The target is a HepT-like domain-containing protein from Moorellaceae: MKKKTGDDFYLDSVALNLHSFYTAIEKIFEMIADAVDQSKPLGENWHQALLQQMASEIKLIRPPVISKTTRDELDDYRGFRHVVRNVYAFHLSPAKIAPLVESLPELFRRLQVELEGFLEFLEADG

The starting nanobody, numbered sequentially along its chain, is: QVQLQESGGGLVQAGGSLRLSCAASGNTYAPYYRGWYRQAPGKEREFVAAITYKGRTDYADSVKGRFTISRDNAKNTVYLQMNSLKPEDTAVYYCASNFGRYWGQGTQVTVSS

All structures and binding effects described here are computed, and none are measured.

The first round makes the replacement Phe99Leu in the binder's CDR3, where the phenylalanine rests against target Pro64, Ile66, Ser67 and Glu114. With Phe99Leu, predicted binding holds steady. Leucine reaches the same residues, which suggests that this patch does not need an aromatic ring. The starting design remains the parent, the best design so far and the one on which the next round builds.

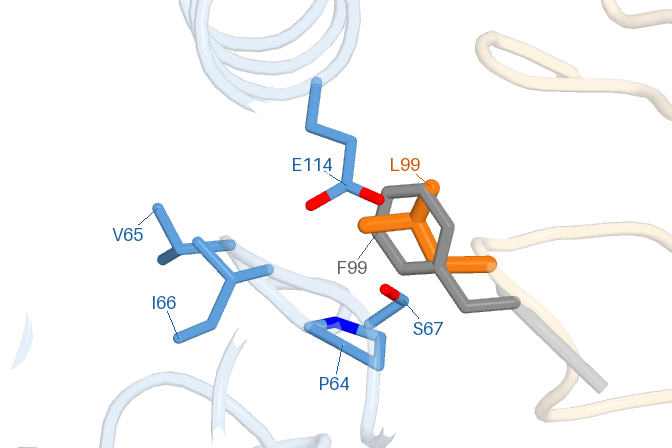
Phe99Leu, with the old side chain in gray, the new one in orange, and target Pro64, Val65, Ile66, Ser67 and Glu114 in blue. Throughout, dashed lines are the polar contacts of just the one model drawn; the text counts only contacts that most of the models share.

Round 2 combines Tyr33Val+Lys54Asn. In CDR1, Tyr33 lies against target Val113 and Glu114. In CDR2, Lys54 touches target Glu120, hydrogen-bonds to it through the backbone and forms a salt bridge with Glu123. Predicted binding deteriorates sharply versus the parent. The variant cannot be placed reliably on the target, and this round alone cannot tell which replacement is responsible.

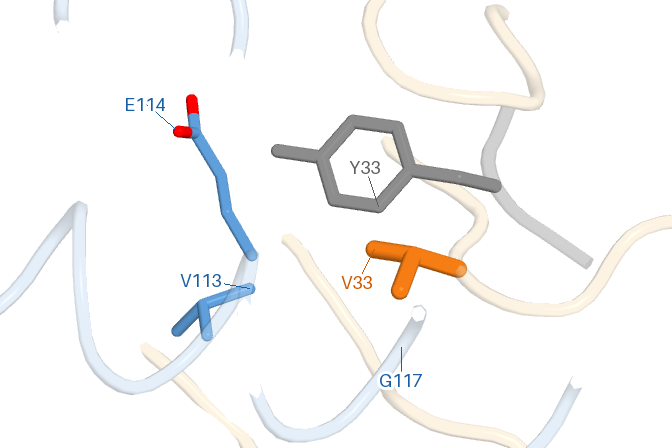
Tyr33Val beside target Val113, Glu114 and Gly117.

Round 3 tries Tyr29Ser+Tyr53Phe. Binder Tyr29 sits against target Glu57, Arg62, Pro63 and Phe121, while the backbone of binder Tyr53 bonds to target Glu120. When introduced into the parent, the pair severely impairs modelled binding. No convincing bound arrangement emerges, so the loss of a ring at 29 cannot be separated from the loss of a hydroxyl at 53.

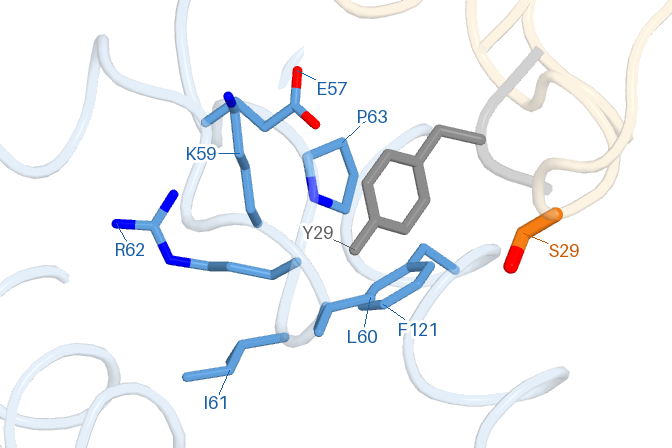
Tyr29Ser overlaid on the parent's pose, near target Glu57, Arg62, Pro63 and Phe121.

For round 4, consider Lys54Asn alone, replacing the lysine that engages target Glu120 and Glu123. Relative to the parent, predicted affinity is greatly lowered, and no dependable pose remains. Asparagine is short and neutral, so it probably cannot stand in for a long, positive side chain beside these glutamates. This replacement could by itself account for round 2.

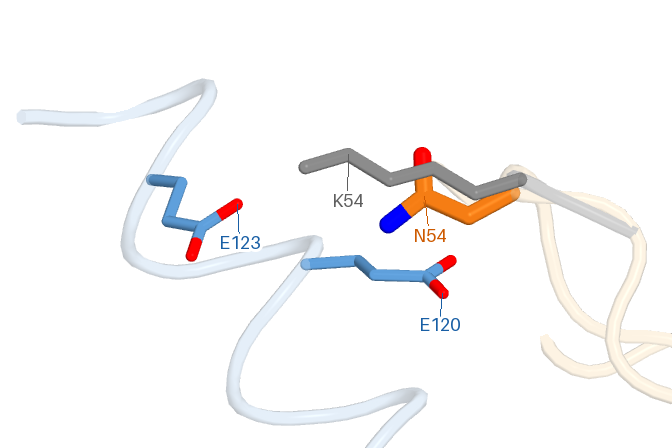
Lys54Asn overlaid on the parent's pose, beside target Glu120 and Glu123.

Round 5 makes Asp58Leu+Phe99Leu. Asp58 in CDR2 forms a salt bridge with target Arg109 and touches Val113, and binder Phe99 covers the patch around target Ile66. With this pair, predicted binding improves, and the variant becomes the parent. Leu58 lies against target Arg109, Arg110 and Val113, Leu99 keeps the phenylalanine's partners, and binder Tyr32 gains contact with target Gly117 and Phe118. Since Phe99Leu alone is neutral, the gain likely involves position 58, where shielding a charge from water may cost more than the salt bridge returns. A joint effect remains possible.

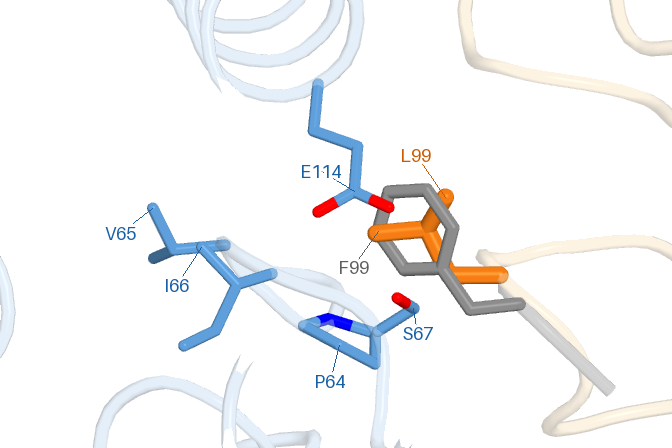
Phe99Leu among target Pro64, Val65, Ile66, Ser67 and Glu114.

Round 6 takes Tyr33Val alone, removing the ring that meets target Val113 and Glu114. Computed binding improves over the parent, and the replacement is carried forward. Valine only grazes target Gly117, and binder Leu99 loses touch with target Pro64, so the contacts do not explain the gain. Perhaps the smaller side chain lets the binder settle more comfortably against the target helix.

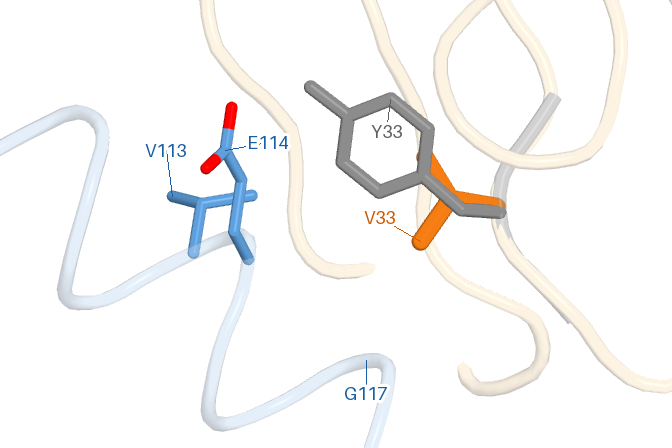
Tyr33Val next to target Val113, Glu114 and Gly117.

Round 7 tests Leu58Ser, at the leucine that contacts target Arg109, Arg110 and Val113. When introduced into the parent, it has essentially no effect on predicted binding and is not kept. Serine still touches Val113 and hydrogen-bonds to the backbone of Arg110, which binder Phe47 now also meets. Losing the aspartate may therefore matter more here than gaining a hydrophobic side chain.

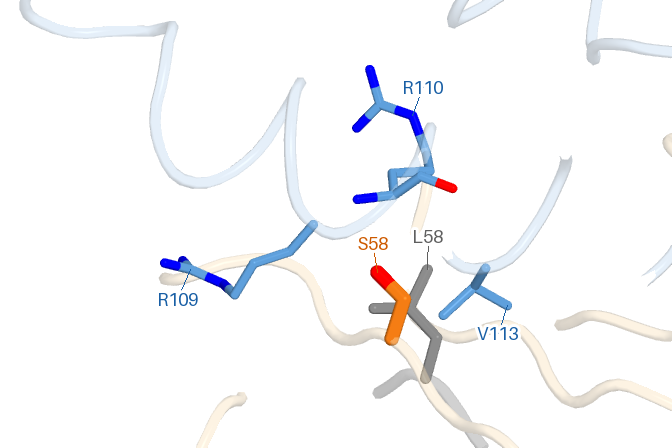
Leu58Ser beside target Arg109, Arg110 and Val113.

In round 8, consider Thr52Tyr+Leu58Ser. Binder Thr52 sits against target Gly117 and hydrogen-bonds to Glu120, while Leu58 meets target Arg109, Arg110 and Val113. Relative to the parent, expected affinity falls steeply, with no trustworthy pose. As Leu58Ser alone is tolerated, the tyrosine is the likelier cause. A glycine lets a partner approach a helix closely, probably leaving no room for a ring.

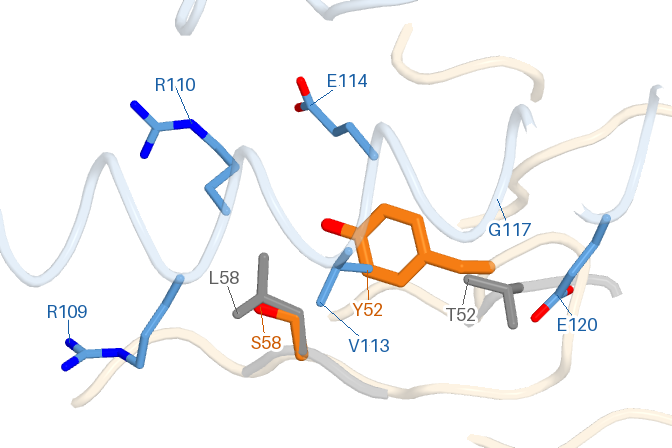
Thr52Tyr+Leu58Ser overlaid on the parent's pose, along target Arg109, Arg110, Val113, Gly117 and Glu120.

Round 9 applies Lys54Phe to the lysine facing target Glu120 and Glu123. With Lys54Phe, predicted binding weakens drastically, and the binder's placement becomes uncertain. Neither a small polar residue nor a large aromatic one substitutes for lysine, which points to a need for its charge and flexible reach.

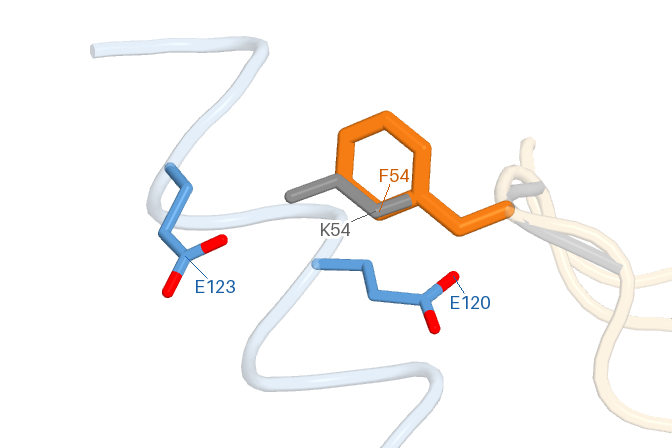
Lys54Phe overlaid on the parent's pose, beside target Glu120 and Glu123.

Round 10 makes Tyr29Met. In this parent the tyrosine touches target Glu57, Arg62, Pro63 and Phe121 and hydrogen-bonds to the backbone of Leu60. Modelled binding holds steady versus the parent, which stays in place. Methionine finds no lasting contact, but binder Ala30 now meets target Phe121 and may partly compensate.

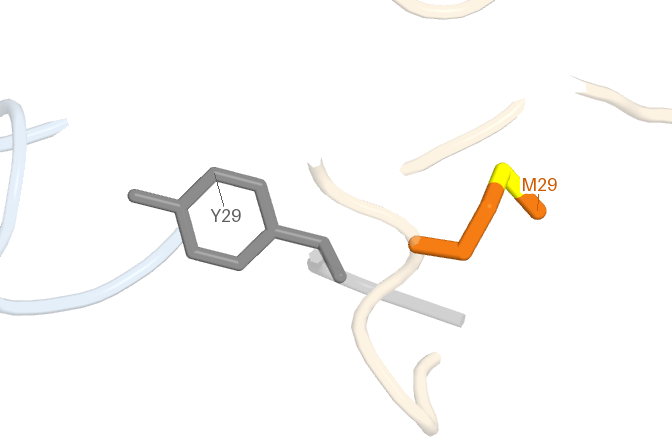
Tyr29Met, with the parent overlaid on the new pose and no target residue close enough to draw.

Round 11 removes the same ring, and its bond to target Leu60, with Tyr29Ser. When introduced into the parent, it leaves predicted binding about the same and is not adopted. Serine makes no persistent contact and nothing is gained elsewhere, so the tyrosine seems to contribute less than its contacts suggest. This casts suspicion on Tyr53Phe in round 3, although that round has a different parent.

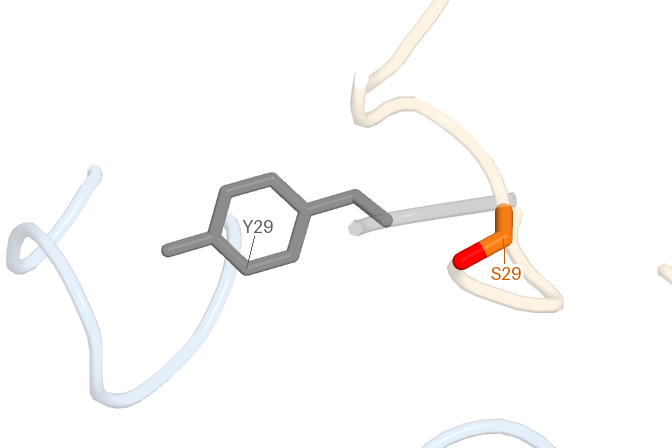
Tyr29Ser, with the parent overlaid on the new pose and no target residue within drawing range.

For round 12, consider Arg56Tyr+Leu99Lys. Binder Arg56 lies along target Val113 and forms a salt bridge with Glu116, while Leu99 contacts target Ile66, Ser67 and Glu114. Relative to the parent, computed affinity is much lower, and no reliable complex emerges. Losing the salt bridge or pushing a charge against Ile66 could each be costly, but neither replacement is isolated.

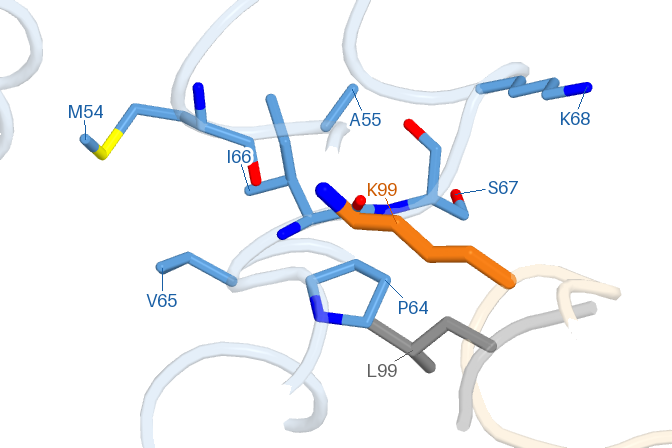
Leu99Lys overlaid on the parent's pose, near target Pro64, Val65, Ile66, Ser67 and Lys68.

Round 13 introduces Arg101Tyr in CDR3, where the arginine forms a salt bridge with target Glu57. With Arg101Tyr, expected binding holds steady, and the parent is retained. The ring rests on target Ser56, Glu57 and Pro64, and the new residue hydrogen-bonds to the Glu57 backbone. These contacts may offset the lost charge pair, or that pair may be worth little.

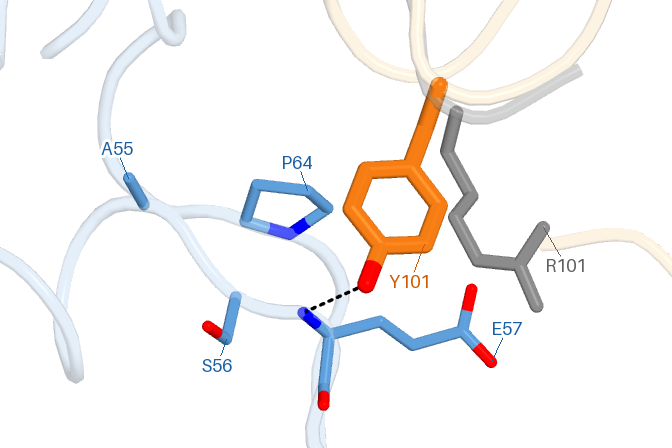
Arg101Tyr beside target Ala55, Ser56, Glu57 and Pro64.

Round 14 tries Arg101Lys, keeping a positive charge at the position paired with target Glu57. Predicted binding stays level with the parent, so arginine remains. Lysine touches Glu57 without forming the salt bridge, and binder Tyr53 picks up target Ala124. The bridge appears dispensable, as charge pairs open to water often are.

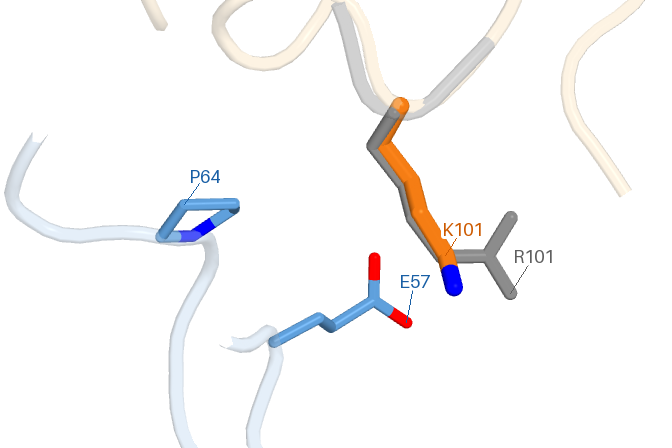
Arg101Lys near target Glu57 and Pro64.

Round 15 makes Leu99Gly, deleting the side chain that sits against target Ile66, Ser67 and Glu114. When introduced into the parent, it greatly impairs predicted binding and leaves no well-defined pose. Since leucine and phenylalanine both serve here, the patch probably needs hydrophobic bulk. Glycine may also make CDR3 too flexible.

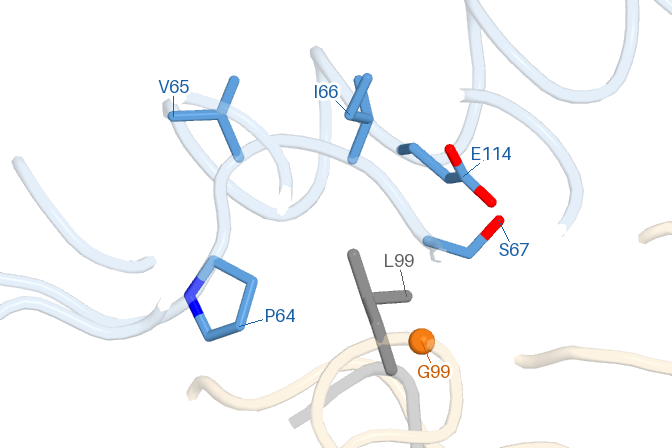
Leu99Gly among target Pro64, Val65, Ile66, Ser67 and Glu114.

In round 16, consider Tyr29Arg+Tyr32Leu. Binder Tyr29 lies by target Glu57, Arg62, Pro63 and Phe121. Binder Tyr32 nestles among target Pro63, Gly117, Phe118 and Phe121 and hydrogen-bonds to the Pro64 backbone. Relative to the parent, modelled affinity is lowered. Arg29 holds no stable contact, and Leu32 keeps only Pro63. Position 29 tolerates other replacements, so the loss of Tyr32 is the likelier cause, though a penalty from arginine is not excluded.

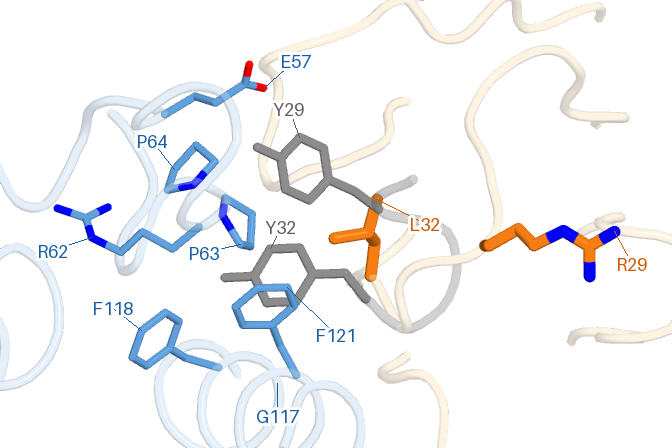
Tyr29Arg+Tyr32Leu with target Glu57, Arg62, Pro63, Pro64, Gly117, Phe118 and Phe121.

Round 17 combines Pro31Val+Arg101Pro. Binder Pro31 touches target Ala124, and Arg101 pairs with target Glu57. With both replacements, predicted binding weakens. Val31 reaches target Phe121 as well as Ala124, while Pro101 has no consistent partner. Proline restricts the backbone, so removing one from CDR1 or adding one to CDR3 could disturb a loop, and the two effects cannot be separated.

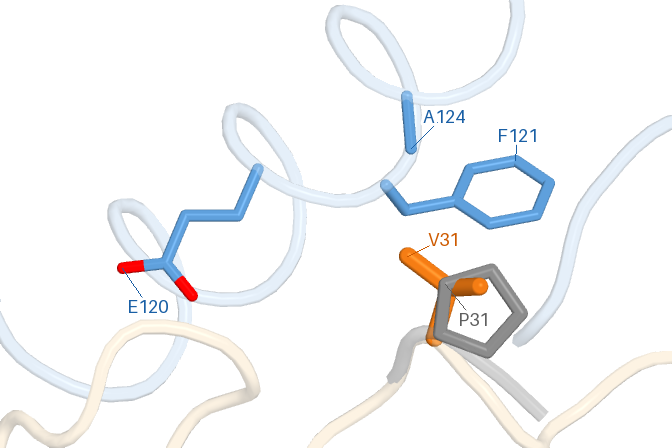
Pro31Val beside target Glu120, Phe121 and Ala124.

Round 18 tests Pro31Phe, again replacing the proline that rests on target Ala124. Computed binding deteriorates versus the parent. Despite its size, phenylalanine makes no sustained contact with the target. The compact proline probably fits this spot better and may help hold CDR1 in shape.

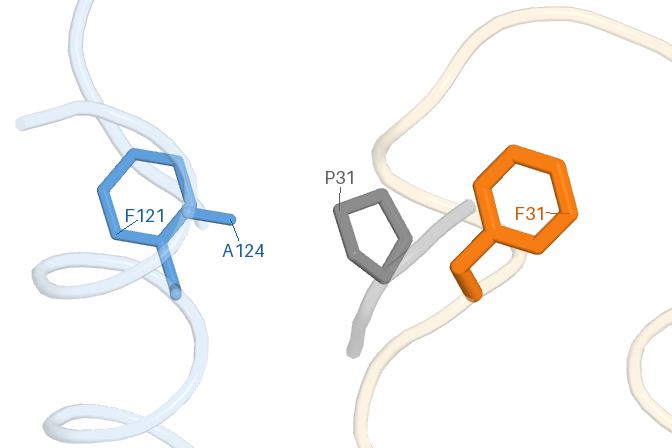
Pro31Phe near target Phe121 and Ala124.

Round 19 makes Tyr102His in CDR3, where the tyrosine hydrogen-bonds to target Glu57. When introduced into the parent, it has no clear effect on predicted binding and is not kept. Histidine preserves the bond, and binder Asn98 adds another to Glu57, while binder Arg101 trades its salt bridge for a bond to the backbone of target Ala55. This polar region seems to accept several arrangements.

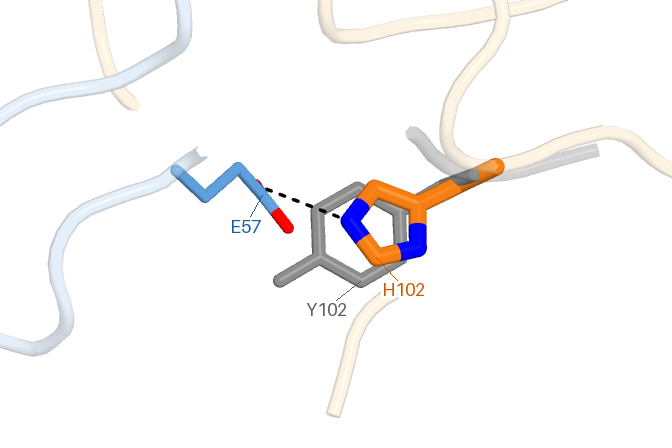
Tyr102His beside target Glu57.

The best design overall comes from round 6 and carries Tyr33Val+Asp58Leu+Phe99Leu. It is predicted to bind far better than the starting nanobody, with a confidently modelled interface. Its sequence is: QVQLQESGGGLVQAGGSLRLSCAASGNTYAPYVRGWYRQAPGKEREFVAAITYKGRTLYADSVKGRFTISRDNAKNTVYLQMNSLKPEDTAVYYCASNLGRYWGQGTQVTVSS

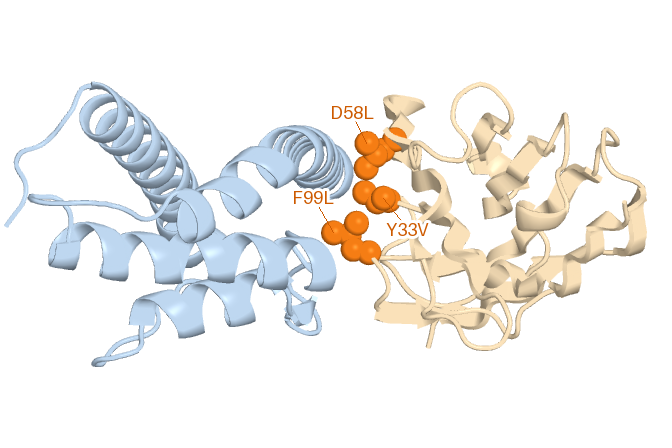
The whole final complex, with the target in pale blue, the binder in pale orange and the side chains that differ from the start as orange spheres.

The predictions favor a binder that spans the target helix from Arg109 to Ala124 and the neighboring loop from Pro63 to Ser67. The clearest needs are a lysine at binder position 54, facing target Glu120 and Glu123, and a sizeable hydrophobic residue at 99, leucine or phenylalanine, against target Ile66. Paired replacements suggest, less firmly, keeping a small hydrogen-bonding threonine at 52 opposite target Gly117, a tyrosine at 32 bridging loop and helix, and an arginine at 56 beside target Glu116. Valine is preferred to tyrosine at 33, an uncharged leucine or serine appears preferable to aspartate at 58, and proline suits 31.

Binder positions 29, 101 and 102 accept some variation, with no predicted gain. The changes to avoid are neutral replacements at 54, glycine at 99 and a large ring at 31 or, probably, 52. Lysine at 99, proline at 101 and phenylalanine at 53 deserve caution, since each appears only in a pair that is predicted to weaken binding.